Designing a minibinder against a bacterial DNA ligase

This site on a bacterial DNA ligase offers little hydrophobic surface to bury. It consists largely of glycine-containing loops with exposed backbone, flanked by helices bearing lysine and arginine, so a binder has to compete with water for polar and charged groups.

Target sequence: MEAYGVNMESKEQPLGSRFEGMTFVVTGTLPTLERKEAAALIEQQGGKVSGSVSKKTSMVLAGENAGSKLTKARELGIQVISEKELLDMLI

Starting binder, a helical protein of 65 residues: SNLMMIRLYFEGIKRIVEQGKIQQAYDIFDQVQEYYAALGDPAIIKLLEDYEEELDKLARRVKNQ

This is the structural model for those sequences.
């Protein structure tokens, strides 16, 4: 990469690629995040949020009172995480 | 139509939430969403996304009562 200018090109830090190529599904009520806040955090890191669990689902984010998406995730061997685990991945 | 059926299911889901049976409501919603979203119709997917947000808001309100 050729540098130019006195203010050498800003270090190009990835703008959130931690979840690149990953698809999340949410079920239940999260302790602190609203649904769209959780979706925004995931999307800011390059992830996608889907309404349906499939074999292509990377993780299921399960809150309180989680529904049958959780059961399907377990049947398909998909990792289930909590809000705390999601937030820990973003540190 | 599929949209009419989803609306009817969601009316029932809301009543279940209002009875305080929040996990049962999510279980039913998740099943409805799994079946209908698989059809791949963008209008269905959008309606289910809107209902998912509405369900979350209603469940939080009922939990706080």

Every structure and outcome here is computed by a predictive model, and no binding has been measured. The binder faces the site with its second and third helices. Each variant is made from, and compared with, the best design so far. Residues are the binder's unless marked as the target's.

1. D30T with K63E scores below the starting design. Asp30 in helix 2 hydrogen bonds to target Thr27 and the backbone of target Gly67, Ser68 and Lys69, and pairs with that lysine's charge. Lys63 in helix 3 pairs with target Glu64. The variant has no reliable placement, possibly because it gives up both salt bridges.

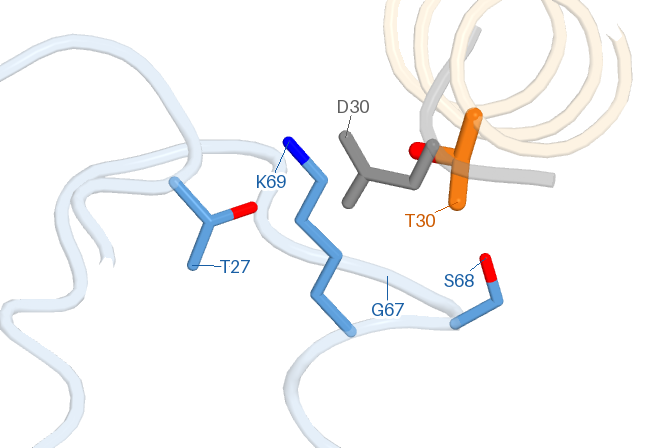
D30T beside target Thr27, Gly67, Ser68 and Lys69, with the old side chain gray, the new one orange and target residues blue. These views use one predicted model apiece and draw its polar contacts as dashes; some don't hold up in repeat predictions, and the text doesn't count them.

2. Q31H is predicted to be harmless, with no clear gain. Gln31 in helix 2 only grazes target Ser68, whereas histidine rests against it and forms a hydrogen bond. An added contact need not improve a design, and Gln31 stays.

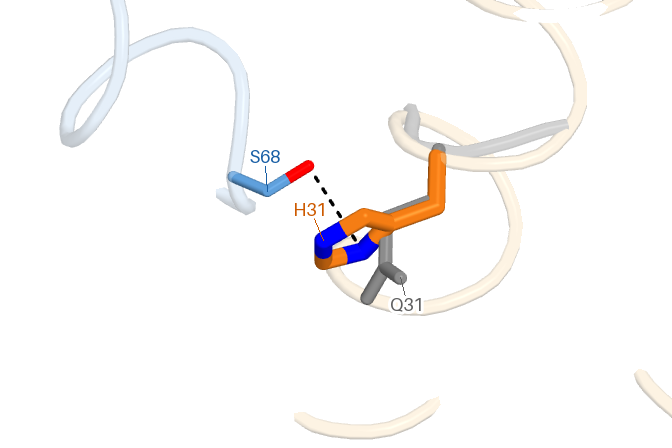
Q31H beside target Ser68.

3. D27Q is predicted to diminish binding sharply. Asp27 in helix 2 hydrogen bonds to the backbone of target Ser68. With the longer, neutral glutamine, the modelled complex is too uncertain to show why the cost is so large.

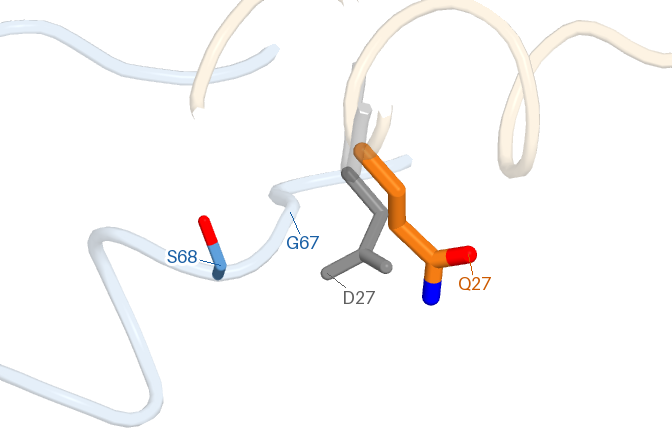
D27Q near target Gly67 and Ser68.

4. Y26R with E54D scores far above the starting design, and both are carried forward. Tyr26 in helix 2 lies against target Gly28 and Asn65 and hydrogen bonds to target Thr29. Arginine keeps the Gly28 and Thr29 contacts, reaches target Ala66 and Gly67, and bonds to the backbone of target Asn65. Elsewhere, Glu53 gains a salt bridge to target Arg35, while Asp30 loses its bond to target Thr27. Position 54 in helix 3 makes no lasting contact either way, so arginine's fit to the loops is the likelier cause, though it is not tested alone.

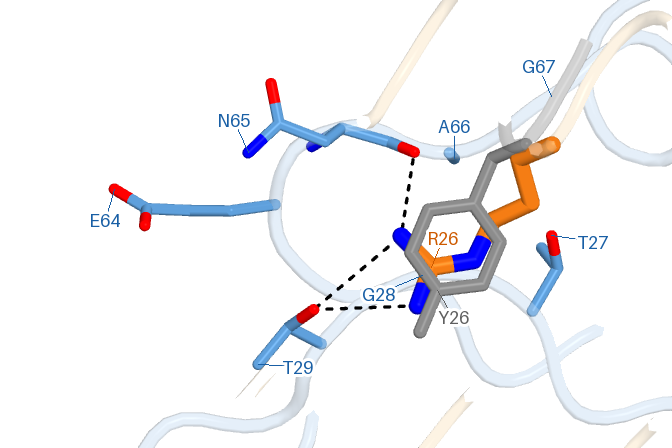
Y26R among target Thr27 to Thr29 and Glu64 to Gly67.

5. Predicted affinity is much lower with Q23D, E52D and R60E, and the binder's position becomes uncertain. Gln23 in helix 2 bonds to the backbone of target Ala66. In helix 3, Glu52 bridges target Arg35 and Lys69, and Arg60 bonds to the backbone of target Leu30 and Leu33. Aspartate has less reach and glutamate cannot donate arginine's hydrogen bonds, so any of the three may contribute.

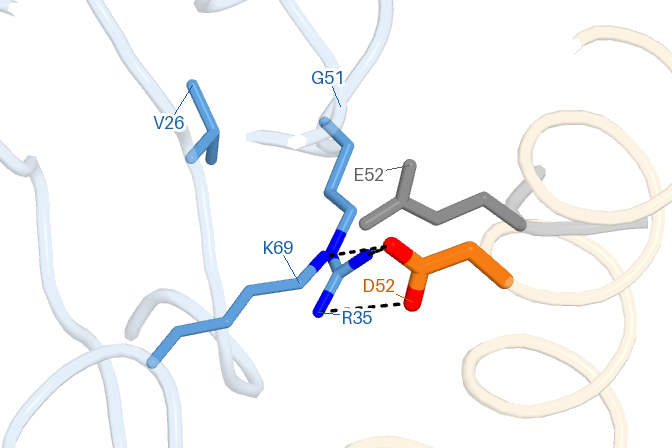
E52D with target Val26, Arg35, Gly51 and Lys69.

6. D30N plus E53L is predicted to be very harmful. Asp30 pairs with target Lys69, and Glu53 in helix 3 with target Arg35. No dependable complex emerges, perhaps because two acids facing basic residues are neutralized at once.

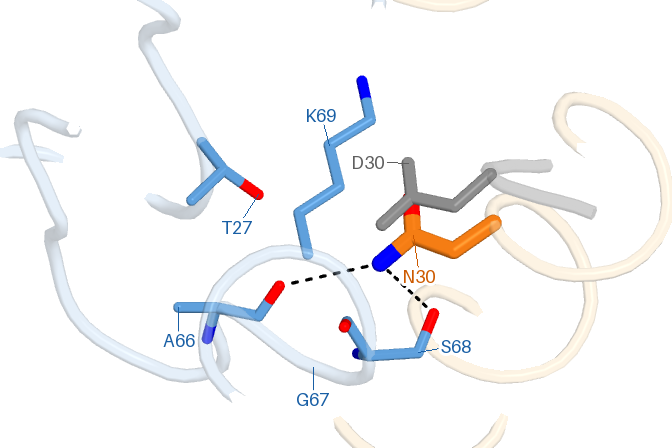
D30N near target Thr27 and Ala66 to Lys69.

7. E53N is predicted to boost binding and joins the best design so far. Asparagine trades the salt bridge with target Arg35 for a hydrogen bond, and still rests on target Lys36 without bonding to its backbone. Binder Lys57 also no longer sits close to that lysine, and reduced repulsion may explain some of the gain.

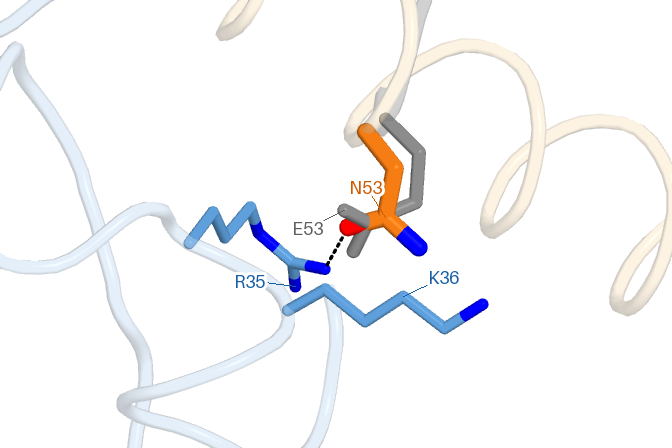
E53N beside target Arg35 and Lys36.

8. D30H scores far below the best design so far, with no trustworthy binding geometry. Aspartate bonds to the backbone of target Ser68 and Lys69 while pairing with the lysine's side chain. A bulkier, mostly neutral ring probably cannot do both jobs.

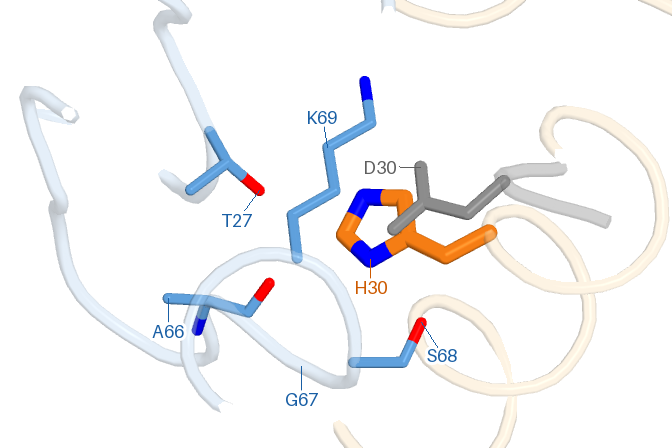
D30H near target Thr27 and Ala66 to Lys69.

9. Together, R26H, Q33R and N53I are predicted to diminish binding greatly, and the model cannot place the binder reliably. Histidine lacks Arg26's reach across the loops, and isoleucine cannot make Asn53's hydrogen bond to target Arg35. Gln33 in helix 2 touches target Gly51 and bonds to target Lys69, which might repel an arginine. These effects cannot be separated.

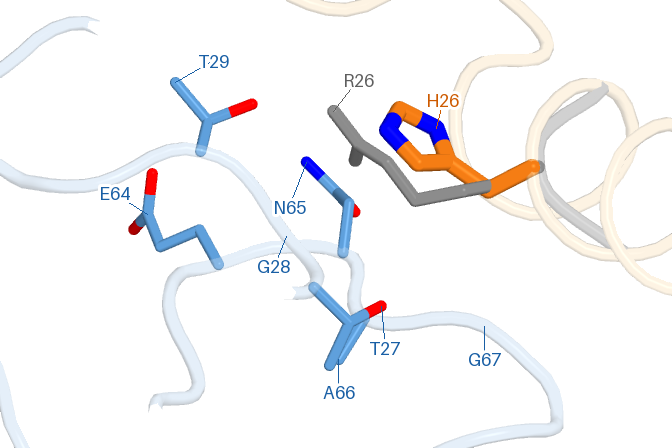
R26H laid onto the earlier design's pose, among target Thr27 to Thr29 and Glu64 to Gly67.

10. Q23P with N53E gives much lower predicted affinity. Proline still touches target Asn65 but loses the bond to the backbone of target Ala66, and nearby Asp27 lets go of target Ser68, suggesting local distortion. Glu53 stays against target Lys36 without bonding to target Arg35. It reverses a helpful mutation, so proline is unlikely to bear the whole cost.

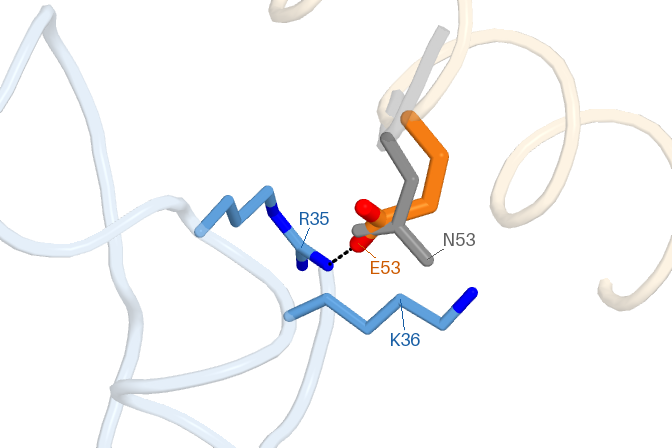
N53E beside target Arg35 and Lys36.

11. Q23H scores level with the best design so far and is not kept. Like glutamine, histidine leans on target Asn65 and bonds to the backbone of target Ala66, so either polar side chain appears to serve.

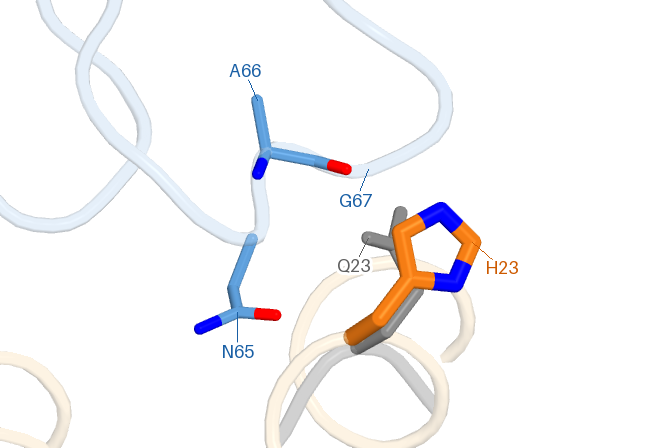
Q23H with target Asn65, Ala66 and Gly67.

12. E52K is predicted to be severely harmful. It replaces the acid bridging target Arg35 and Lys69 with another positive charge. Repulsion is a likely reason that no credible complex is found.

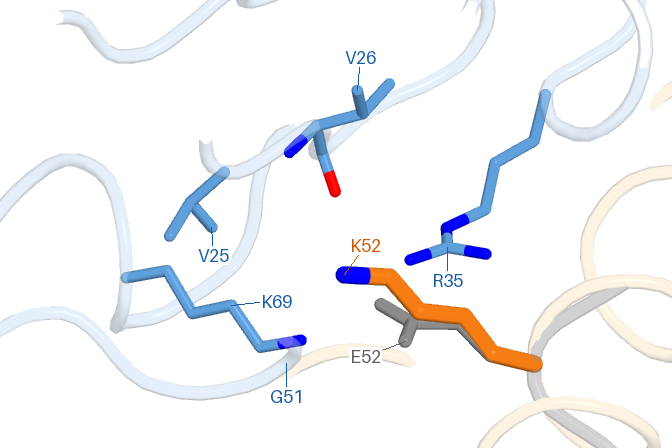
E52K laid onto the earlier design's pose, near target Arg35, Gly51 and Lys69.

13. The variant with R26K, D30T and R60N scores far below the best design so far, and its placement is unresolved. All three original side chains hydrogen bond to target backbone. The replacements change reach, donor geometry or charge, plausibly disturbing several anchors together.

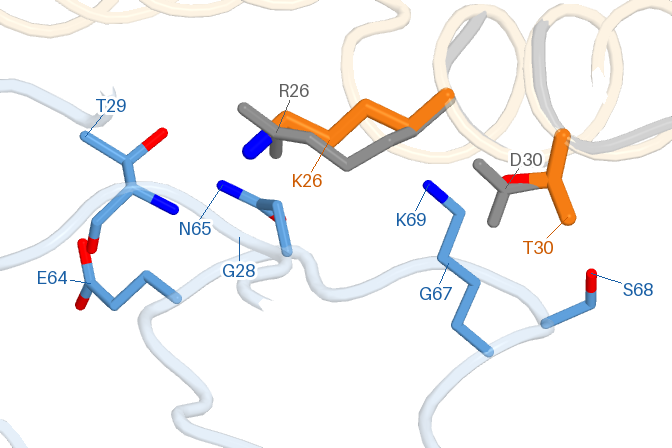
R26K and D30T laid onto the earlier design's pose, near target Gly28, Thr29, Asn65, Ser68 and Lys69.

14. With L3M, D27V and N53E, predicted affinity is far lower. Position 3 in helix 1 has no stable target contact before or after. Valine cannot bond to the backbone of target Ser68 and only brushes target Gly67. Glu53 bonds to the backbone of target Lys36 but approaches target Glu34, while Arg26 nears target Arg35. The lost bond and these like charges may outweigh a new salt bridge from Asp56 to target Arg35.

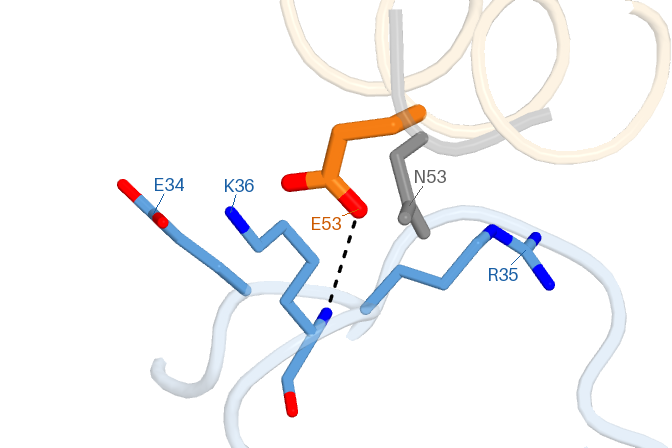
N53E with target Glu34, Arg35 and Lys36.

15. D27N, A37E and K63M are predicted to be helpful as a set, and all are carried forward. Asn27 preserves the bond to the backbone of target Ser68. Glu37 in helix 2 just reaches target Gly51 and Ser52, where alanine has no steady contact. Met63 exchanges the salt bridge with target Glu64 for packing against target Thr29. That packing may be worth more than an exposed ion pair, but no variant isolates it.

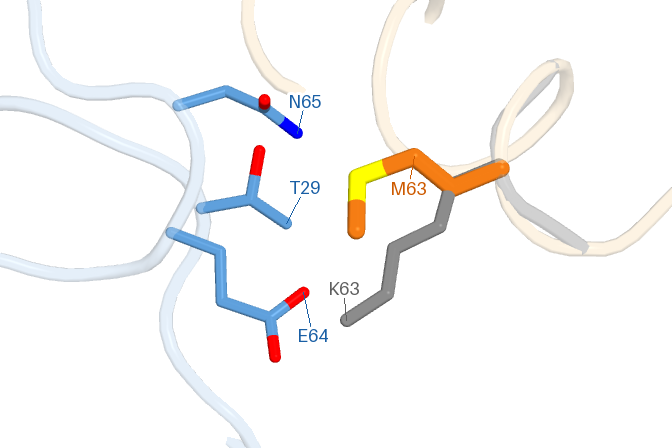
K63M near target Thr29, Glu64 and Asn65.

16. E52Q is predicted to diminish binding steeply. Glutamine hydrogen bonds to target Arg35 and the backbone of target Val26, but the salt bridges to target Arg35 and Lys69 disappear. Asn53 and Asp56 also lose their bonds to that arginine. Since size hardly changes, charge seems to be what matters here.

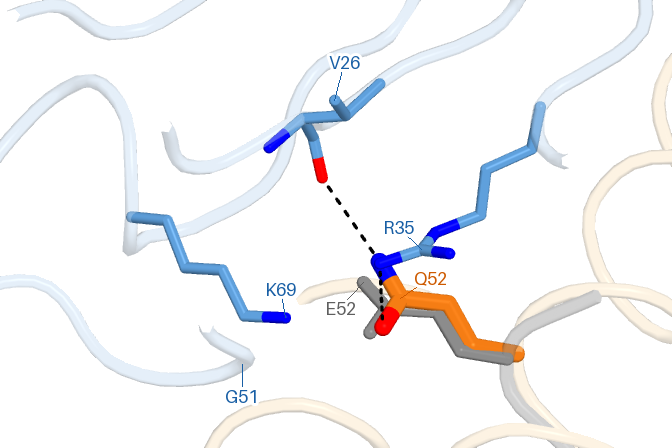
E52Q with target Val26, Arg35, Gly51 and Lys69.

17. Combining N53Q, D56K and M63T scores far below the best design so far and leaves the binding geometry in doubt. Asn53 and Asp56 in helix 3 both engage target Arg35, and Met63 rests on target Thr29. A lysine beside that arginine is a plausible culprit, though the other mutations may contribute.

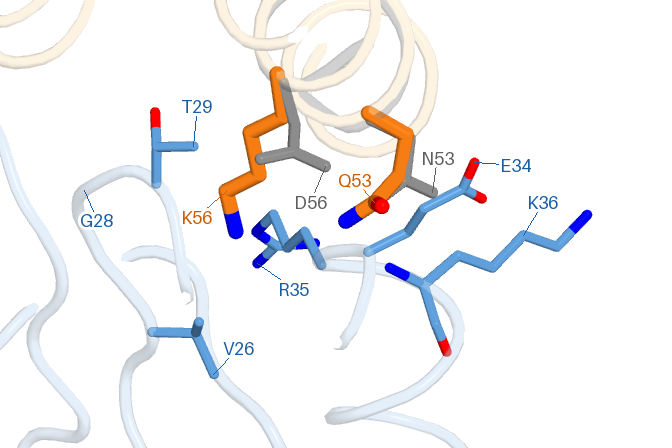
D56K and N53Q laid onto the earlier design's pose, near target Thr29, Glu34, Arg35 and Lys36.

18. N27E leaves predicted affinity about unchanged, and Asn27 stays. Glutamate lies against target Gly67 instead of bonding to target Ser68, and Gln23 loses its bond to target Ala66. The contacts do not explain why glutamate is tolerated here when glutamine is so costly in the starting design.

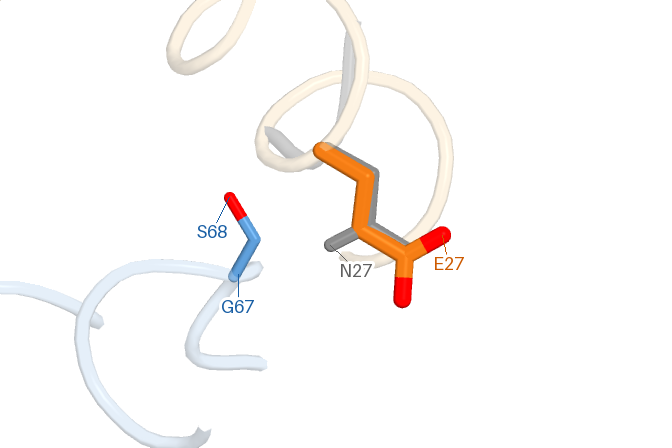
N27E near target Gly67 and Ser68.

The best design overall is variant 15, carrying Y26R, D27N, A37E, E53N, E54D and K63M. It scores far above the start, and its interface is predicted with confidence.

Final sequence: SNLMMIRLYFEGIKRIVEQGKIQQARNIFDQVQEYYEALGDPAIIKLLEDYENDLDKLARRVMNQ

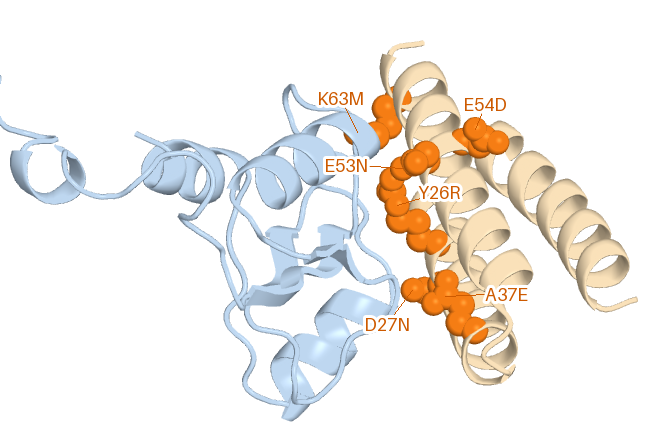
The final complex, with the target pale blue, the binder pale orange and side chains that differ from the start as orange spheres.

The predictions favor a binder anchored by two acids: Asp30 at the backbone of target Ser68 and Lys69, and Glu52 between target Arg35 and Lys69. Around them, they favor side chains that hydrogen bond to exposed target backbone: arginine at 26, glutamine or histidine at 23, and asparagine or aspartate at 27, where glutamate is also tolerated. Gln33, Asp56 and Arg60 complete the polar network, although they are changed only alongside other mutations.

An acid is not preferred at every basic residue, since asparagine scores above glutamate at 53. Methionine at 63 offers packing against target Thr29 as part of a favorable set. The predictions argue against neutralizing or reversing the charge at 52, replacing Asp30, and placing glutamine at 27. With less certainty, because the evidence comes from combined mutations, they also disfavor proline at 23, hydrophobic residues at 27 or 53, and positive charge at 33 or 56.